Design review of a nanobody against a phosphoribosyltransferase domain

This site, on a phosphoribosyltransferase domain-containing protein from Actinomycetota, posed a mixed chemical problem: nonpolar helix surfaces lay beside loops bearing exposed backbone, a tryptophan and charges of both signs. All structures and binding outcomes here were computed from models, not measured.

Target: MLLATTCPGCGRSGAAPCPSCVATMARSWPVPVPPSLDRCRALLDYDGAAREVVAQLKYRNARSPVGWLAEGVAGLVRPHEVEVVTWAPTTEVRRRRRGFDQAELLARRVGRHLGVPCRSLLARRPGPAQTGRSSAERHDGPSFVPTRRLDGLRIAVVDDVVTTGATLDAAGRALRAAGAVHLLGLAAAHPR

Starting nanobody: EVQLQASGGGLVQPGGSLRLSCAASGITFSIRAMSWYRQAPGKQREVVATIRRSGKTRYQDSVEGRFTISRDMAKNTVYLQMNSLKPEDTAVYFCNAELSPFLGADYWGQGTQVTVSS

A model of the two together, with the target as the first chain:
Amino acid sequence: MLLATTCPGCGRSGAAPCPSCVATMARSWPVPVPPSLDRCRALLDYDGAAREVVAQLKYRNARSPVGWLAEGVAGLVRPHEVEVVTWAPTTEVRRRRRGFDQAELLARRVGRHLGVPCRSLLARRPGPAQTGRSSAERHDGPSFVPTRRLDGLRIAVVDDVVTTGATLDAAGRALRAAGAVHLLGLAAAHPR
Amino acid sequence: EVQLQASGGGLVQPGGSLRLSCAASGITFSIRAMSWYRQAPGKQREVVATIRRSGKTRYQDSVEGRFTISRDMAKNTVYLQMNSLKPEDTAVYFCNAELSPFLGADYWGQGTQVTVSS
Repeated sequence: MLLATTCPGCGRSGAAPCPSCVATMARSWPVPVPPSLDRCRALLDYDGAAREVVAQLKYRNARSPVGWLAEGVAGLVRPHEVEVVTWAPTTEVRRRRRGFDQAELLARRVGRHLGVPCRSLLARRPGPAQTGRSSAERHDGPSFVPTRRLDGLRIAVVDDVVTTGATLDAAGRALRAAGAVHLLGLAAAHPR
Repeated sequence: EVQLQASGGGLVQPGGSLRLSCAASGITFSIRAMSWYRQAPGKQREVVATIRRSGKTRYQDSVEGRFTISRDMAKNTVYLQMNSLKPEDTAVYFCNAELSPFLGADYWGQGTQVTVSS
């Protein structure tokens, strides 16, 4: 029988992540702010041990580093900057296959650290419509719709990794359309 | 406790060079990375260059090829060699020591003014 007490970065028994792996990580440099957002921040450079730690968000187990990542990500938020946390939902197929959404798990823990509610504010549209569209019209990343009116709200939207920012930008467009007035994008990591 | 002492700023003509120094003292073994930041009047402070404990470096796009960050491990000092200076490089430059990937675990030096003007 194996104990689930290993560091995702190095595989050694103990804390997840362990101090030695944390010592190898670098803080993310500023992320280019997607056009629909007011700010966008990531915690870690997406390399080495940091990449392995973030990759563990795909698994729902007792050694998940989600708490550690959420603490760090919550620290990127200014005092009183947001009043609600949401996430950029994954595809319905991926959610059903895994039984959960890793961005949701991260967002819920971030909300806990901030002392604000975490709510489902976005639904992902299914793949391309049956008629009238071209492949060129679908190159701007995912499509989201808001689940309710958001007039005057200040919102943090969480994703696990921000690369081009297309996912967070799409999320921000939907939240703006619903009336949000301040949008902060947050991610656990960003590649250089 | 970590203390950082930055020096080497000054007035220089466009195309000139300056070398900034940042000496670290105190409990320096916990420093994971050292960086140079700059802040121009009316602008937000921005990261210019970083050197990790491993020696790996990273530069802001606008300075890459002109600026070089380096360190002297024996003196616990980090340098920023700034060549081919332009008026847009005018700013107060700050050194920073990062002890954790989490914000709030940084130490900052006092700023040193760099002015590039004809």

Numbering is sequential along each chain, not by an antibody scheme. Each round made one edit to the reference, the best design so far, and was compared with it.

Round 1. With Pro101→Glu in CDR3, predicted engagement was impaired. Proline had rested against target Val22, Leu44 and Trp68, with its backbone hydrogen-bonded to Arg27. Glutamate held no stable contact, and binder Ser100 and Phe102 also lost their bonds to Arg27. A charge was probably unwelcome on this nonpolar patch.

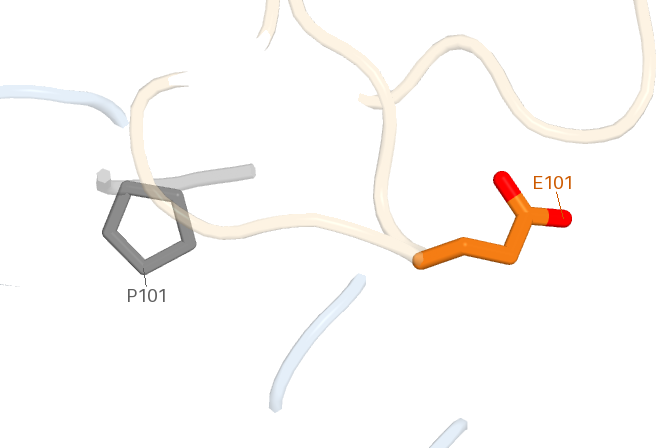
Pro101→Glu, with the old binder laid onto the new pose and no target residue near enough to draw; close-ups show old side chains in gray, new ones in orange and target residues in blue. In every panel, a dashed line is a polar contact in that particular model; some don't hold up in repeat predictions, and the text doesn't count them.

Round 2. In the Ser100→Trp variant, modelled binding was far weaker than in the reference. This CDR3 serine had hydrogen-bonded through its backbone to target Arg27. Tryptophan left no reliable placement for the binder, perhaps because the loop could not keep its shape around so different a side chain.

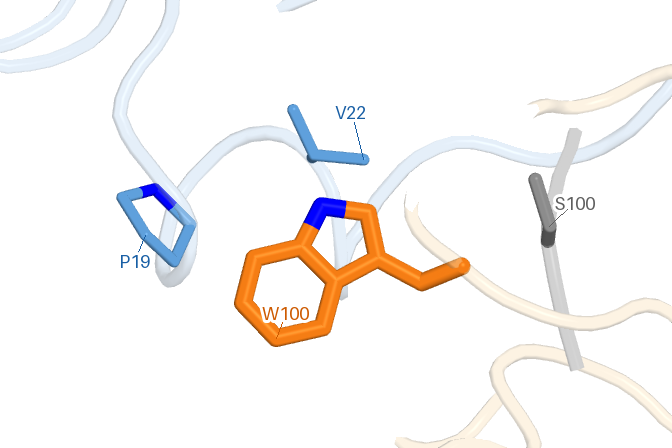
Ser100→Trp, with target Pro19 and Val22.

Round 3. What Pro101→Ile did to predicted binding was improve it. Isoleucine kept proline's contacts and added packing against target Met25, Ala26 and Arg27, although binder Thr50 lost hold of target Trp29. The longer, branched hydrocarbon apparently filled the patch better. This design became the reference.

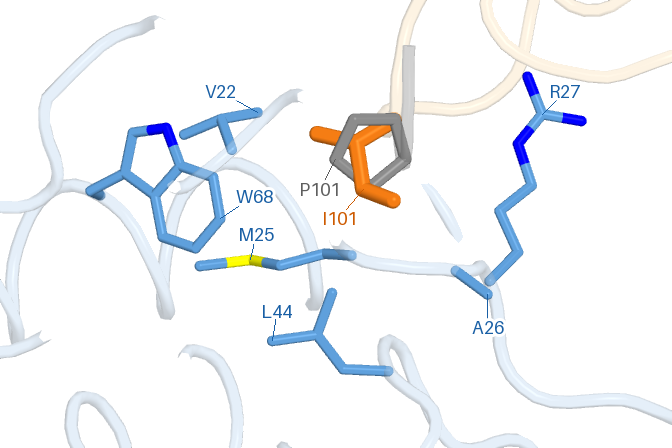
Pro101→Ile, with target Val22, Met25, Ala26, Arg27, Leu44 and Trp68.

Round 4. Variant Ile101→Trp behaved as a severely compromised binder in the model. Isoleucine's broad packing gave way to no lasting contact, and binder Glu98 lost its salt bridge to target Arg27. The indole was presumably too large for the space, so hydrophobicity alone was not enough.

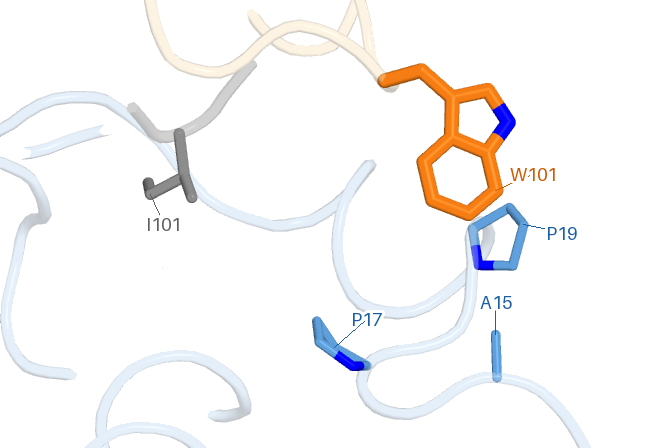
Ile101→Trp, with the old binder laid onto the new pose and target Ala15, Pro17 and Pro19 drawn.

Round 5. In silico, the affinity of Arg32→Ser declined relative to the reference. This CDR1 arginine had hydrogen-bonded to the backbone of target Val22 and Met25, whereas serine only grazed Ala23 and Met25. Some CDR3 packing also disappeared, though binder Thr50 regained target Trp29. Serine probably lacked the reach to replace arginine as a donor.

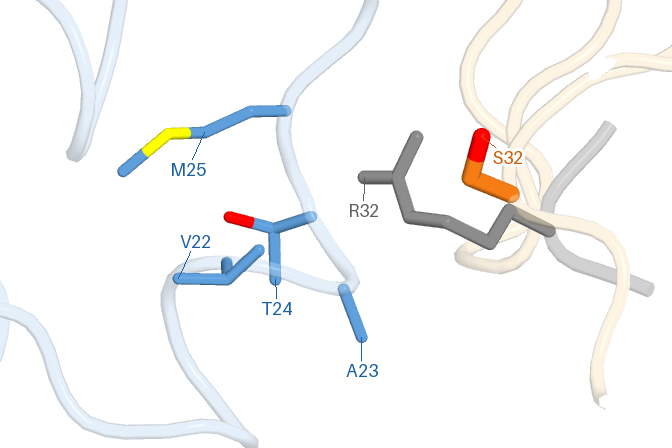
Arg32→Ser, with target Val22, Ala23, Thr24 and Met25.

Round 6. When the binder took on Arg32→Trp, its expected engagement was greatly impaired. Tryptophan lay against target Val22 and Ala23 but made none of arginine's hydrogen bonds. Since it fared worse than serine, rigid bulk may have added a penalty to the lost polar anchor.

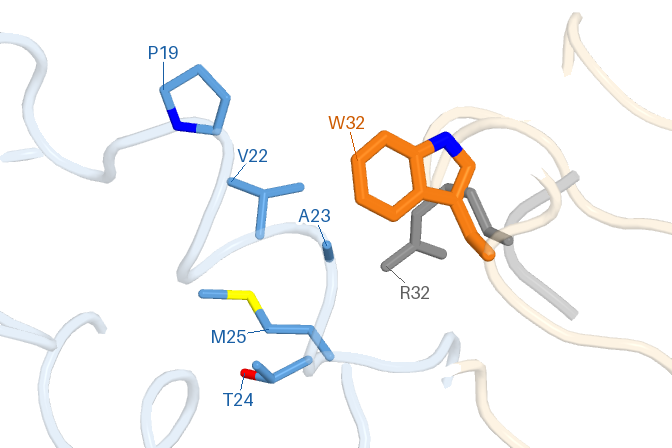
Arg32→Trp, with target Pro19, Val22, Ala23, Thr24 and Met25.

Round 7. In the Phe102→Tyr variant, the predicted association was weaker than in the reference. This CDR3 phenylalanine had covered target Leu43, Trp68, Glu71 and Gly72. Tyrosine kept the backbone bond to Arg27 but lost Leu43 and Trp68, and binder Ile101 lost target Val22. The added hydroxyl may have shifted the ring off its nonpolar seat.

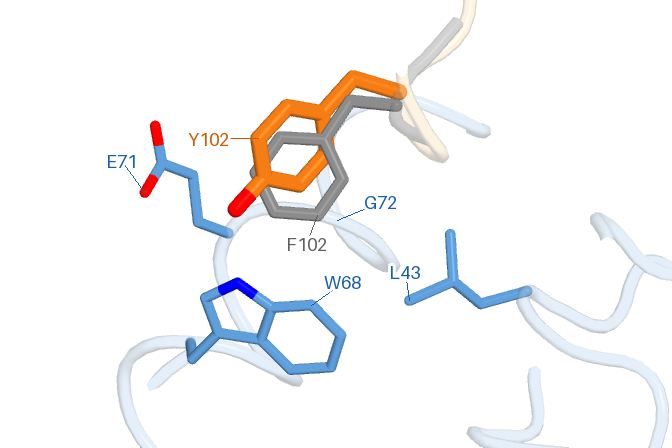
Phe102→Tyr, with target Leu43, Trp68, Glu71 and Gly72.

Round 8. The effect of Asp106→Glu in CDR3 was to reduce computed binding. Both acids formed a salt bridge with target Arg27, but with glutamate, binder Ile101 left target Val22 and binder Phe102 left target Leu43. Accommodating the extra methylene may have displaced the loop.

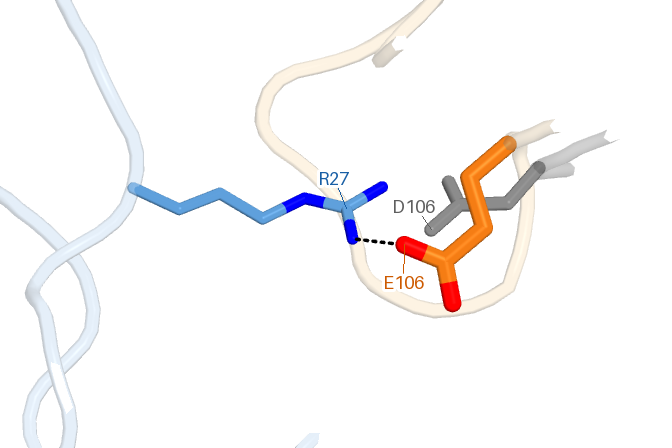
Asp106→Glu, with target Arg27.

Round 9. Variant Phe102→Met was modelled as a compromised binder. Methionine preserved the backbone bond to target Arg27 and the packing on Trp68, Glu71 and Gly72, but missed Leu43. As with tyrosine, binder Ile101 also lost target Val22, suggesting that the plain phenyl ring seated both residues best.

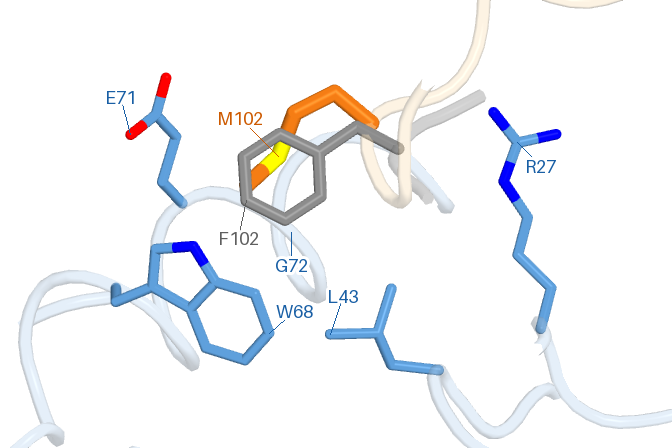
Phe102→Met, with target Arg27, Leu43, Trp68, Glu71 and Gly72.

Round 10. The computed affinity of Arg58→Glu in CDR2 improved over the reference. Arginine had touched target Trp29 and paired with Asp45, but also pressed against the like-charged Arg192. Glutamate kept Trp29 and removed that repulsion, while facing a like charge of its own at Asp45. Binder Val47 gained target Pro30, and binder Arg52 lost a hydrogen bond to the backbone of target Thr24. Relief near Arg192 plausibly outweighed the costs. This design became the reference, carrying both Ile101 and Glu58.

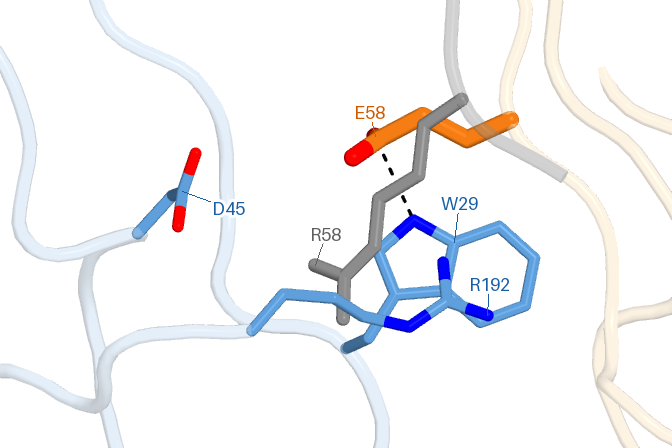
Arg58→Glu, with target Trp29, Asp45 and Arg192.

Round 11. Once the binder carried Ile101→Val, its predicted engagement was sharply impaired. Valine kept the backbone bond to target Arg27 and still touched Met25, Leu44 and Trp68, but no longer packed against Val22, Ala26 or Arg27. Being one carbon shorter evidently left the patch underfilled.

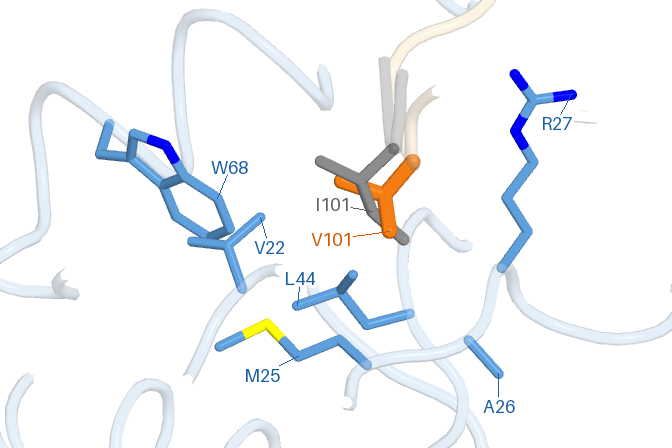
Ile101→Val, with target Val22, Met25, Ala26, Arg27, Leu44 and Trp68.

Round 12. In the Glu98→Gln variant, computed binding was much weaker than in the reference. Glutamine at this CDR3 position still lay against target Arg27, but the salt bridge was gone. Because the side chains are nearly identical in shape, the loss pointed to the negative charge.

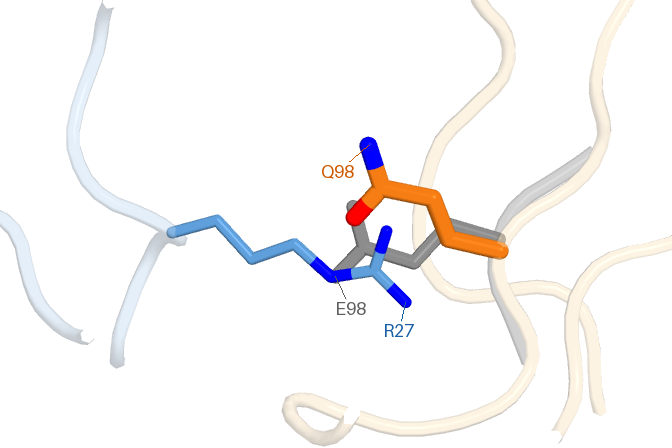
Glu98→Gln, with target Arg27.

Round 13. What Arg32→Phe did to predicted binding was reduce it drastically. Arginine had anchored to the backbone of target Val22 and Met25, and with phenylalanine the model found no dependable arrangement. A ring with no hydrogen-bond donor presumably could not do that job.

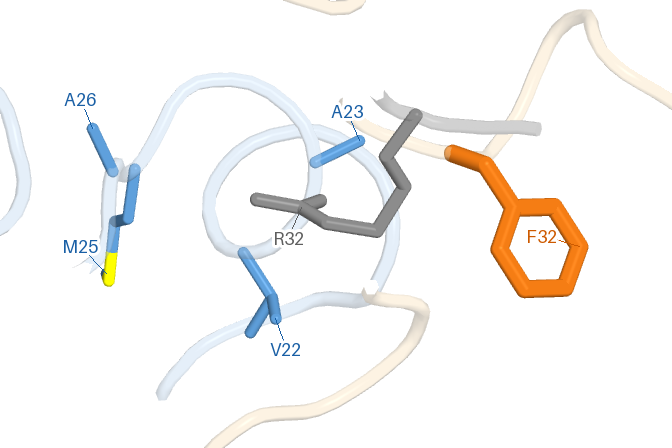
Arg32→Phe, with target Val22, Ala23, Met25 and Ala26.

Round 14. Variant Arg32→Tyr behaved as a badly compromised binder in the prediction. The complex was again too uncertain for contacts to be read. A hydroxyl on a rigid ring seemed no substitute for arginine's flexible reach to the target backbone.

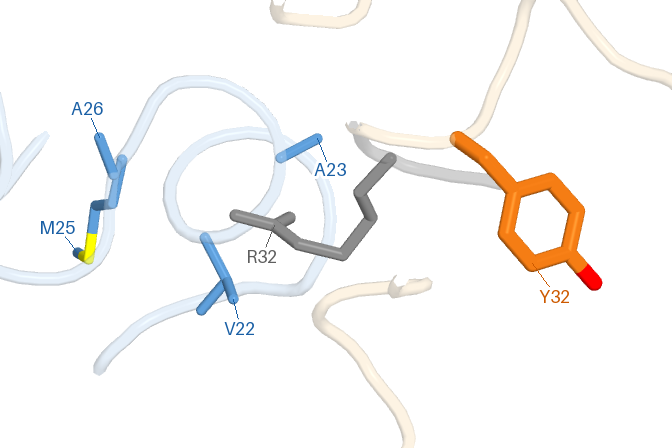
Arg32→Tyr, laid onto the earlier design's pose, with target Val22, Ala23, Met25 and Ala26.

Round 15. In silico, the affinity of Ser100→Ala fell far below that of the reference. The backbone bond to target Arg27 vanished, and alanine merely brushed Val22 and Ala23. The contacts did not explain why a side-chain edit broke a backbone bond. With small and large replacements both costly, the serine hydroxyl may have helped shape the loop.

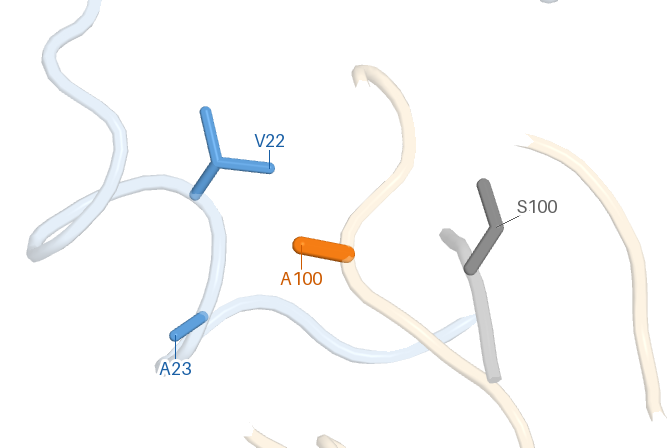
Ser100→Ala, with target Val22 and Ala23.

Round 16. When the binder took on Asp106→Thr, its expected engagement was severely impaired. Neutral threonine could not reproduce aspartate's salt bridge to target Arg27, and no trustworthy complex emerged. Together with the milder loss for glutamate, this suggested that charge mattered most and length second.

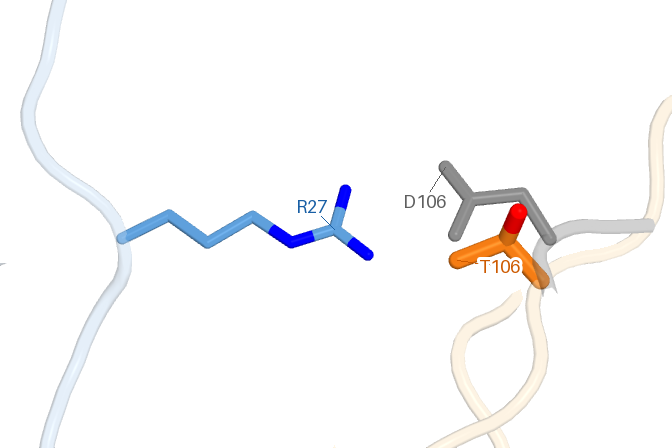
Asp106→Thr, laid onto the earlier design's pose, with target Arg27.

Round 17. In the Tyr59→Pro variant, predicted binding was far weaker than in the reference. This CDR2 tyrosine had hydrogen-bonded through its backbone to target Arg192, and with proline the binder's placement was uncertain. Proline lacks an amide hydrogen and restricts the backbone, either of which could have disrupted the region.

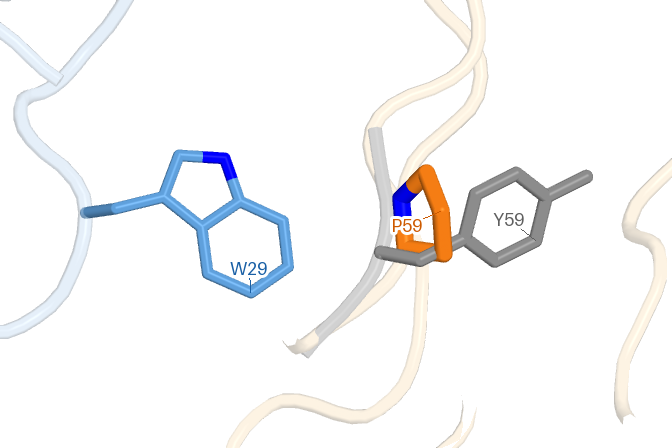
Tyr59→Pro, laid onto the earlier design's pose, with target Trp29.

Round 18. The effect of Ile101→Pro was to reduce modelled binding greatly. Isoleucine had spanned the patch from target Val22 to Trp68, and restoring the original proline gave no convincing complex. Poorer filling was a likely factor, but the contacts did not explain why proline had docked in the starting design and not alongside binder Glu58.

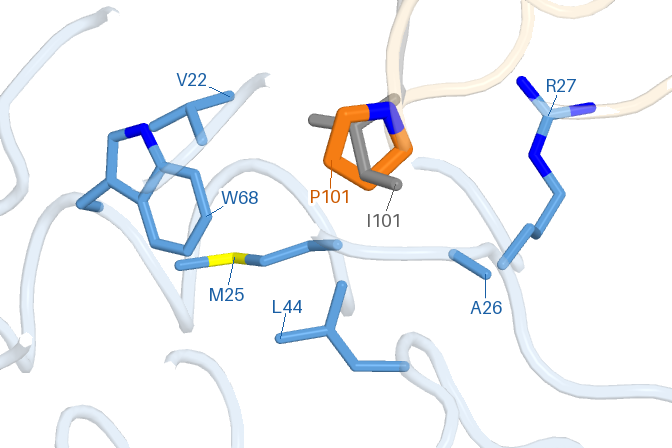
Ile101→Pro, with target Val22, Met25, Ala26, Arg27, Leu44 and Trp68.

The best design overall came from round 10 and combined Pro101→Ile with Arg58→Glu. It was predicted to bind far better than the start, with a confidently modelled interface that included a salt bridge from framework Asp61 to target Arg192.

Final nanobody: EVQLQASGGGLVQPGGSLRLSCAASGITFSIRAMSWYRQAPGKQREVVATIRRSGKTEYQDSVEGRFTISRDMAKNTVYLQMNSLKPEDTAVYFCNAELSIFLGADYWGQGTQVTVSS

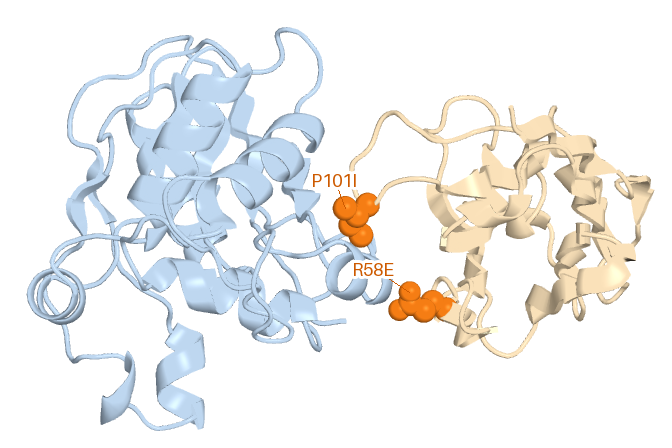
The whole final complex, with the target in pale blue, the binder in pale orange and the side chains that differ from the start as orange spheres.

The predictions favored a binder organized around target Arg27, with acids at binder positions 98 and 106, preferably aspartate at 106, and backbone hydrogen bonds from Ser100, Ile101 and Phe102. The adjoining nonpolar surface called for a close fit: isoleucine at 101 against target Val22, Met25, Leu44 and Trp68, and phenylalanine at 102 against Leu43 and Trp68. At the edges, the models preferred arginine at binder position 32 to reach the target backbone, glutamate over arginine at 58 near target Arg192, and tyrosine over proline at 59. They argued against neutralizing either acidic partner of Arg27, putting aromatics at 32, replacing Ser100, or giving 101 a charged, bulkier or shorter side chain.